# Side chains at work in a minibinder against a CopG domain protein

Our target was the ribbon-helix-helix protein CopG domain-containing protein: MAEEREGEFREERKKDVTIRGVDSDLYDRAAEIARRTGKTIGEVINEALGLFIDLTEGTRSGIQPLVDSAKEAGRRIGERLTSAVPTVISDLEEIEVTKADLEQFGRRVVFQNIDRLVFADDVDAETFDRYVALIRNCDEVRPPKGVSKLLVLSKCRRVERLVAQ

We started from this 63-residue minibinder: SRRRYMLEKLLLAIMILLEILKEEGKIDDEEYEKVRKEMMELASNGASTEELVKVFMDFLEKR

In silico complex, binder last:
Amino acid sequence: MAEEREGEFREERKKDVTIRGVDSDLYDRAAEIARRTGKTIGEVINEALGLFIDLTEGTRSGIQPLVDSAKEAGRRIGERLTSAVPTVISDLEEIEVTKADLEQFGRRVVFQNIDRLVFADDVDAETFDRYVALIRNCDEVRPPKGVSKLLVLSKCRRVERLVAQ
Amino acid sequence: SRRRYMLEKLLLAIMILLEILKEEGKIDDEEYEKVRKEMMELASNGASTEELVKVFMDFLEKR
């Protein structure tokens, strides 16, 4: 047990690290590999378990049930991690995004490195806030008509032009 | 490099397997951390993926 977890030393730094202790390091490692390789977290986990199996040459000494459990649990863990990590849509000249696009995709999205990003006016504030995680490094963004300027700006980093509708 | 990437994936697999053992009640949080740190130390000291697997398999077989 970490000696500072519940100490009376009134230290505010302890909360920044401890949401999932060891689990958060696992999540961070899987997410970083996924981001770096362009794979889903589930793919990364499956490949990691496959590598382990290959290196053990499928040993039978009572380990196989654990490996089988790991494959199933790894799929569940990958689904949890994927739902928490936004998907990046990047490096496009132009794209128009509708409410249906966001809702049918169903995951949070980072839009980046897009010359012209247009949100259709059917995108409402609830949909925008829920599904748009970040807009960054975009030349021109046309926000949806029904979403407040401050909400849109709160999601923008390094956007050259925010074009009024 | 490719070797570093394989090592990253192997350590990830080991952490997943340790998490499952903990969820099944076969190890507690203290043993989870002890083994995780041991595997990380071996990797940082230059152990090959094959050596890491052998050490981890020995741990599993004692369970």

Every structure and every effect on binding described here was computed, not measured.

## E to Y at position 8, L to W at 12, E to K at 19

All three substitutions fell in the binder's first helix. E8 had formed a salt bridge with target R36, L12 had rested against target L26, A30 and A48, and E19 had sat near the like charge of target D23.

Of the two, the starting design and this variant, the better predicted binder was by far the starting design, which remained our baseline. The variant could not be placed reliably. Tryptophan may have been too bulky, and the lost salt bridge may also have mattered.

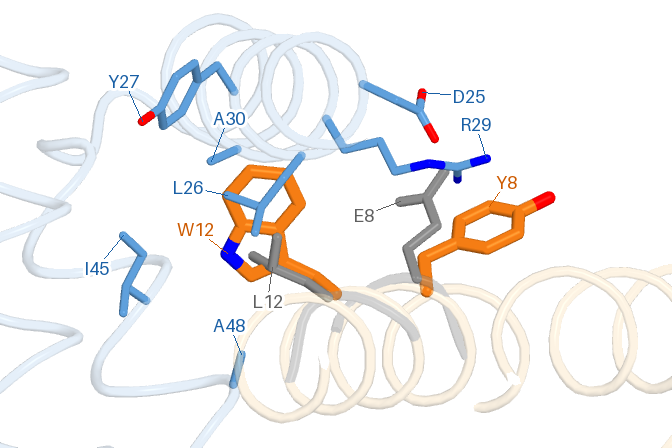
L to W at position 12 and E to Y at 8, overlaid on the earlier pose, with old side chains gray, new ones orange and target residues, including L26, A30 and A48, blue. Each close-up shows one of several predicted models, with close polar atoms joined by dashes; only those that persist from model to model count as bonds in the text.

## M to A at position 15, E to W at 33

The binder's M15 had lain across target D25, L26 and R29, while E33, in the second helix, had no steady partner.

The binder bearing these substitutions was predicted to perform like the baseline, so neither was kept. A15 only grazed target L26, and W33 met target D23, perhaps offsetting the loss.

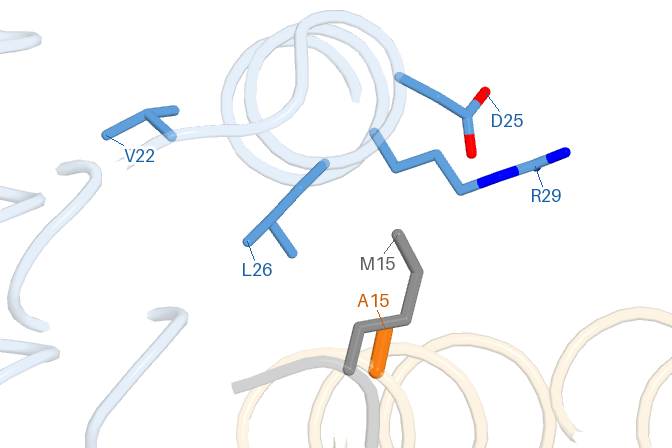
M to A at position 15, beside target D25, L26 and R29.

## L to V at position 12, L to N at 21, F to P at 56

Besides shortening L12, this step replaced L21, which had brushed target L66, and the third helix's F56, which had leaned on target F52.

In the prediction, this binder engaged the target far less tightly than the baseline did. No dependable pose emerged. I suspected the proline, which removed an aromatic ring and tends to break helices.

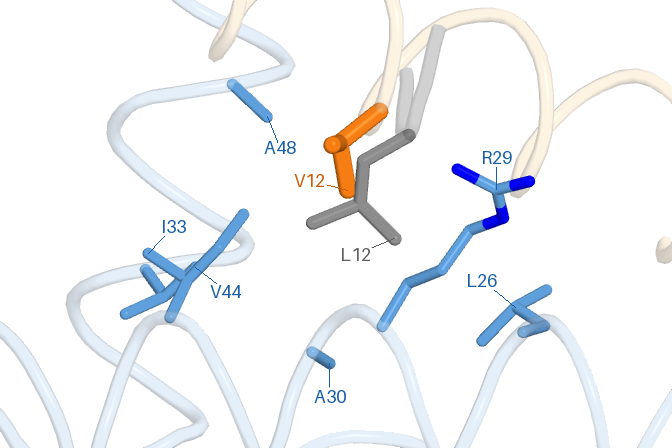
L to V at position 12, overlaid on the earlier pose near target L26, A30 and A48.

## L to M at position 12, L to I at 17

Both substitutions preserved hydrophobic character. The binder's L12 had touched target L26, A30 and A48, and its L17 had touched target F52 and A70.

Under this pair, predicted affinity moved sharply downward, leaving no trustworthy contacts to inspect. Shape may have mattered, since methionine is longer than leucine and isoleucine branches nearer the backbone.

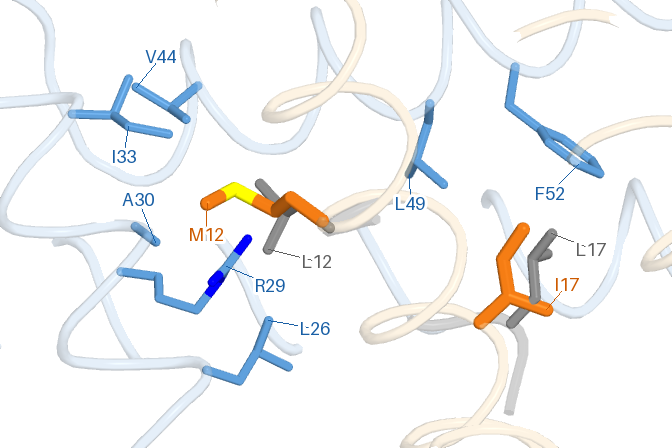
L to M at position 12 and L to I at 17, among target L26, A30, L49 and F52.

## A to W at position 13, T to D at 49

The binder's small A13 had nestled against target A48, L49 and F52. Its T49, in the third helix, had just reached target L55.

Between baseline and variant, the better predicted binder was the baseline, by a wide margin. The variant's placement was uncertain, plausibly because tryptophan could not fit where a methyl group had been.

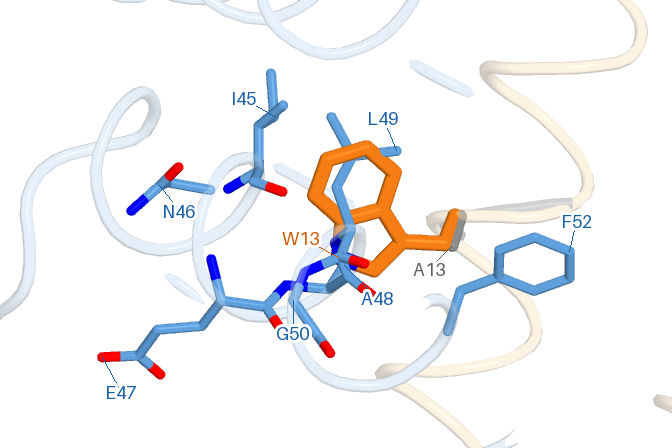
A to W at position 13, overlaid on the earlier pose near target A48, L49 and F52.

## A to W at position 13, E to T at 33

Here the same tryptophan came with a substitution at the binder's E33, which had made no lasting target contact.

This binder was predicted to underperform the baseline severely, again without a reliable pose. That pointed to the shared tryptophan, although it was never tried alone.

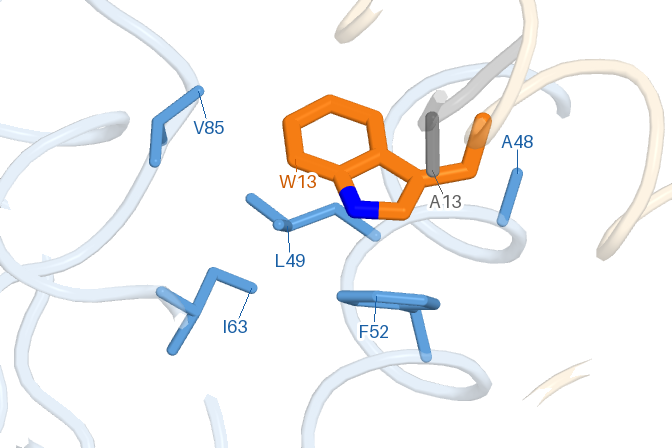
A to W at position 13, with target A48, L49, F52 and I63.

## A to I at position 13, E to Q at 23

Now isoleucine replaced the alanine facing target A48, L49 and F52, and glutamine replaced a glutamate that had skimmed target R76.

The modelled binder engaged the target less tightly than the baseline did. I13 kept alanine's partners, but the binder's L12 lost target L26 and A48, and its M15 lost target D25. Extra bulk probably propped the helix away, which would fit the tryptophan results too.

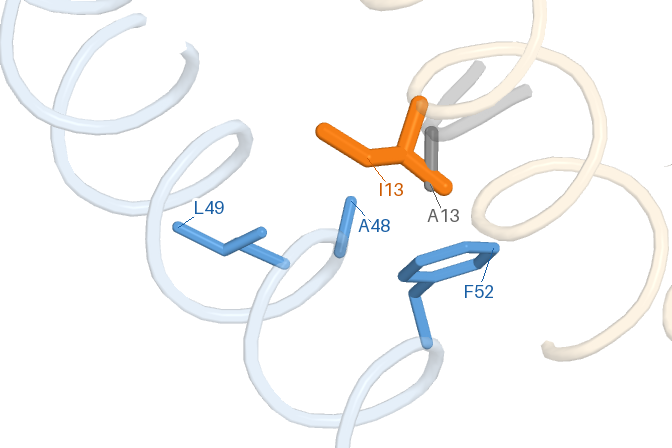
A to I at position 13, against target A48, L49 and F52.

## L to D at position 12, L to I at 17

This step put a charge where leucine had met target L26, A30 and A48, and again put isoleucine opposite target F52 and A70.

Computed affinity fell steeply, and no pose was convincing. Burying aspartate among nonpolar groups is usually costly, but both variants carrying I17 had fared badly, so either substitution could have been responsible.

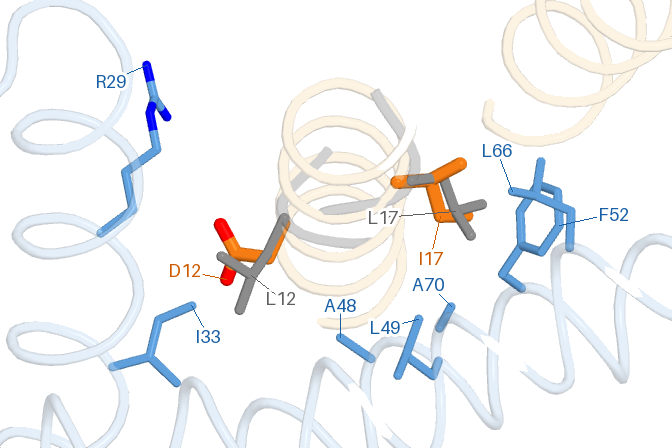
L to D at position 12 and L to I at 17, overlaid on the earlier pose near target A48, F52 and A70.

## K to L at position 9

In the binder's first helix, K9 had formed a salt bridge with target E47 while lying along target A48 and L51.

Of the two, the baseline and the L9 variant, the better predicted binder was the variant, and it became our baseline. L9 touched target I33, E47 and A48, and the binder's Y5 gained a hydrogen bond to target K39 and contact with E47. Apparently this largely nonpolar patch valued a hydrophobic side chain above the charge pair.

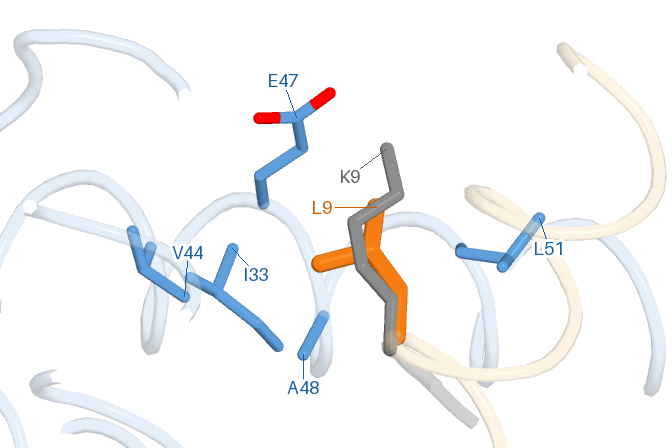
K to L at position 9, among target I33, E47, A48 and L51.

## I to S at position 20, L to V at 21, L to K at 60

The binder's I20 had covered target A70 and A73, and both leucines had touched target L66.

The binder bearing all three was predicted to perform like the baseline, which stayed. S20 hydrogen-bonded to target S69, V21 eased away from target L66, and K60 still reached it. The new bond may have compensated for lost hydrophobic contact.

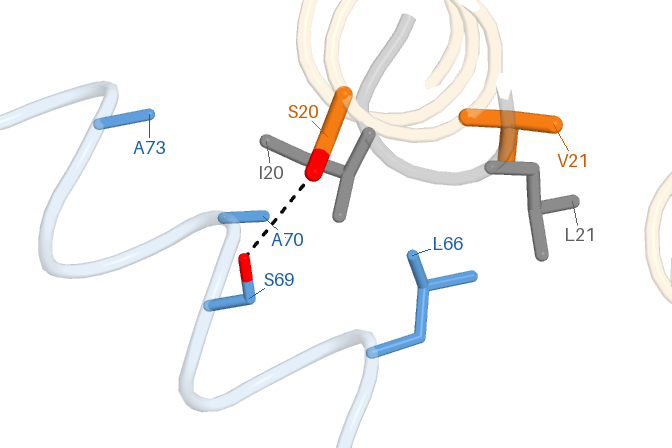
I to S at position 20 and L to V at 21, near target L66, S69, A70 and A73.

## E to D at position 19, I to L at 20, E to D at 23

The binder's E19 had brushed target G21 and D23, its E23 had brushed G21, and its I20 had faced target A70 and A73.

As modelled, this binder engaged the target about as tightly as the baseline did, and was set aside. L20 met target L66, S69 and A70. D19 reached target L26 but approached the negative D23, so contact and repulsion perhaps cancelled.

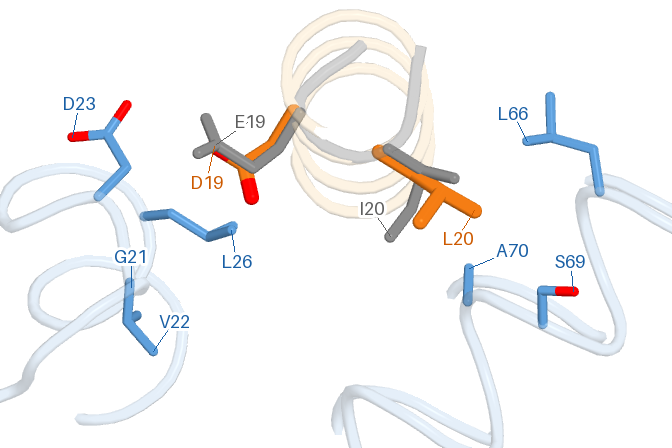
I to L at position 20 and E to D at 19, near target D23, L26, L66 and A70.

## E to V at position 8, E to D at 23, L to I at 60

On the binder, E8 had paired with target R36, E23 had grazed target G21, and L60 had rested on target L66.

Under these substitutions, predicted affinity moved downward. V8 scarcely reached target I33, the new aspartate had no steady partner, and I60 switched to target I63. The missing salt bridge was a plausible cause, though not an isolated one.

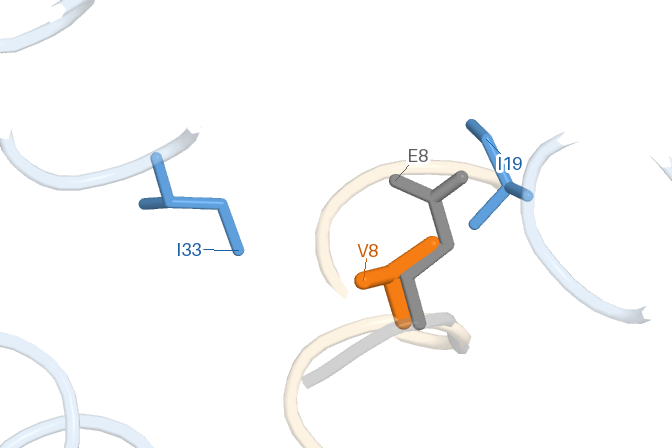
E to V at position 8, near target I19 and I33, with the old binder overlaid on the new pose.

## L to M at position 17, L to Q at 21, E to N at 50

In this baseline, L17 had touched target F52 and L66, L21 had shared L66, and E50 had skimmed target L55.

Between baseline and variant, the better predicted binder was neither, so the baseline stood. M17 kept both partners and added target A70, while Q21 and N50 made only glancing contact. Flexible methionine seemed able to stand in for leucine here.

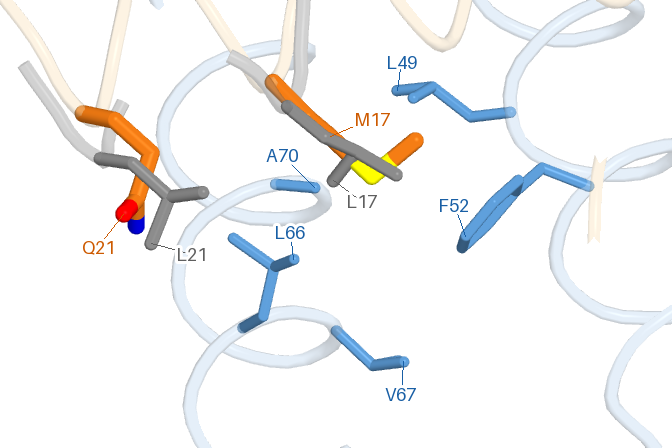
L to M at position 17 and L to Q at 21, beside target F52, L66 and A70.

## E to F at position 8

This time the binder's E8, the partner of target R36, changed alone.

The binder bearing phenylalanine was predicted to underperform the baseline. The ring found target R29, A30 and I33, but the pose shifted: the binder's Y5 lost target T37 and K39, and its M15 lost target R29. Every variant lacking E8 had now fared worse, suggesting that its salt bridge helped hold the helix in place.

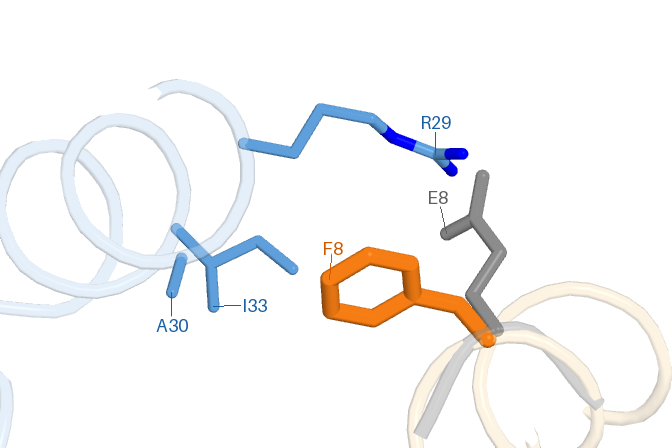
E to F at position 8, near target R29, A30 and I33, with the old binder overlaid on the new pose.

## L to V at position 12, T to V at 49, E to A at 61

The binder's L12 had met target L26, A30 and A48, T49 had grazed target L55, and E61 had lacked a steady partner.

This binder was expected to engage the target about as tightly as the baseline did, and was not kept. V12 touched target R29 and A48, V49 settled against target L55, and A61 brushed target I63. Valine thus looked tolerable at 12, strengthening my earlier suspicion of the proline.

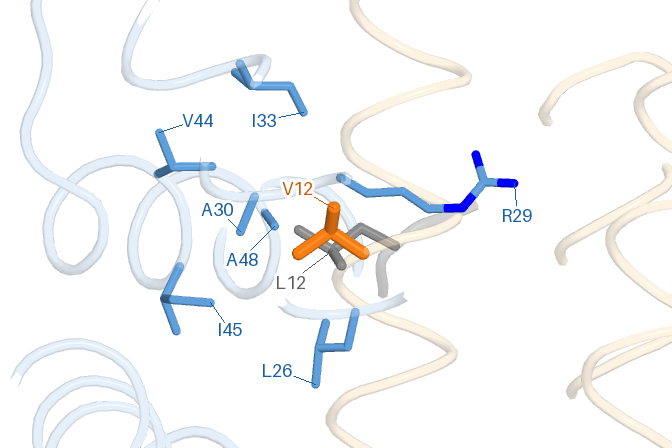
L to V at position 12, among target L26, R29, A30 and A48.

## L to V at position 21, M to Q at 40

The binder's L21 had leaned on target L66, and its M40, in the second helix, on target R29.

Predicted affinity did not move appreciably, and we kept the baseline. V21 lost steady contact and Q40 barely reached target R29, so both original contacts were probably dispensable.

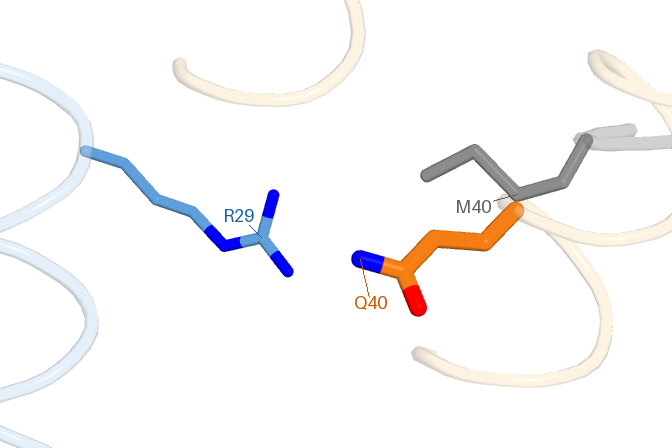
M to Q at position 40, beside target R29.

## E to W at position 19, I to V at 20, R to K at 36

The binder's E19 had only skimmed the target loop at G21 and D23. I20 had covered target A70 and A73, and the binder's R36 had formed a salt bridge with target D25.

Of the two, the better predicted binder was the variant, and all three substitutions went forward. W19 lay against target G21, V22, L26 and A73 and hydrogen-bonded to the G21 backbone. V20 met target L66, S69 and A70, and K36 bridged to both target D23 and D25. Tryptophan's broad ring and hydrogen-bond donor likely suited the loop, but the credit could not be divided.

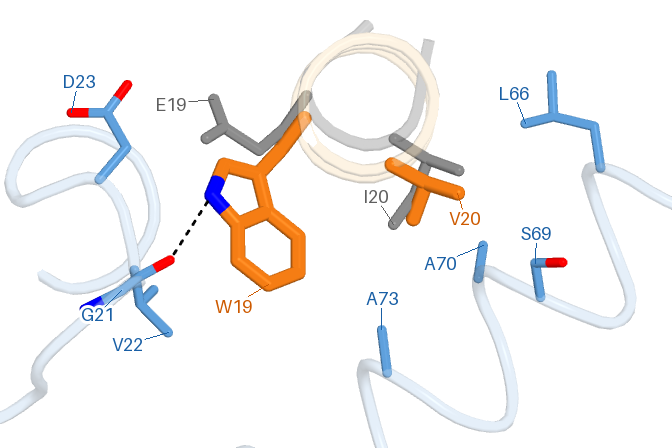
E to W at position 19 and I to V at 20, near target G21, V22, L66 and A73.

## L to V at position 9, L to I at 12, E to Q at 23

The binder's L9 had touched target I33, E47, A48 and L51, and its L12 target L26, A30 and A48. E23 had no steady partner.

The binder bearing these was predicted to perform like the baseline, which remained. V9 lost target I33, I12 added target R29, and Q23 stayed free. Both leucine sites seemed to accept another compact, branched hydrophobic residue.

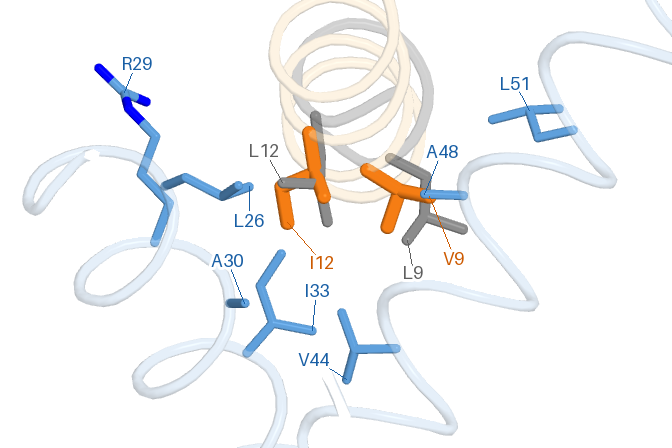
L to I at position 12 and L to V at 9, among target L26, R29, I33 and A48.

## I to H at position 16, T to V at 49

Midway along the binder's interface helix, I16 had touched target L26, I45 and A70. T49 had only brushed target L55.

This binder was predicted to engage the target more tightly than the baseline did, and both substitutions were kept. H16 retained those partners, added target L49 and A73, and hydrogen-bonded to the backbone of target A70. V49 rested on target L55. Histidine may have filled the space better while satisfying a backbone group. V49 had appeared before without a gain, but neither substitution was tried alone.

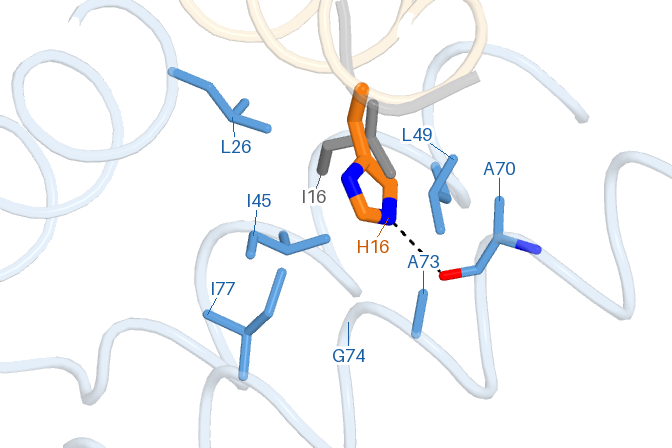
I to H at position 16, among target L26, I45, L49, A70 and A73.

## What this target wanted from a binder

The best design carried L9, H16, W19, V20, K36 and V49, and was predicted, with a confident interface, to bind far better than the start: SRRRYMLELLLLAIMHLLWVLKEEGKIDDEEYEKVKKEMMELASNGASVEELVKVFMDFLEKR

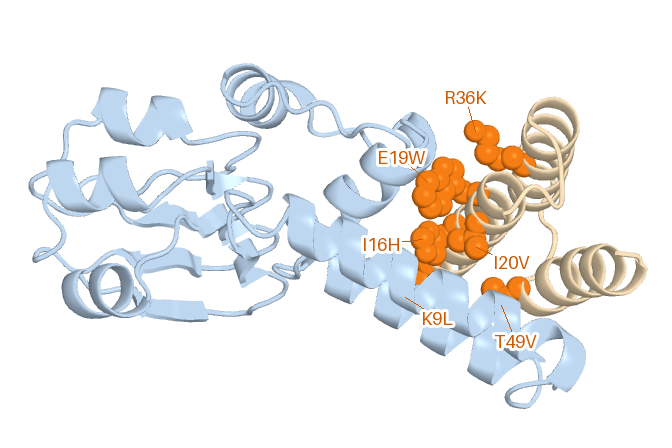
The whole final complex, with the target pale blue, the binder pale orange and side chains that differ from the start as orange spheres.

The binder's first helix carried most of the interface. There the predictions favored glutamate at 8 opposite target R36, compact hydrophobic residues at 9 and 12, little alanine at 13, and leucine or methionine at 17 against target F52. They also favored designs with H16 and W19, rings that combined close contact with a hydrogen bond to the target backbone. From the second helix, K36 paired with target D23 and D25. From the third, hydrophobic V49, V53, F56, M57 and L60 covered target F52, L55, I63 and L66. Binder positions 20 and 21 were more forgiving.

The predictions argued against enlarging position 13 or giving up the glutamate at 8. Less certainly, because these came with other substitutions, they disfavored tryptophan, methionine or aspartate at 12, isoleucine at 17 and proline at 56.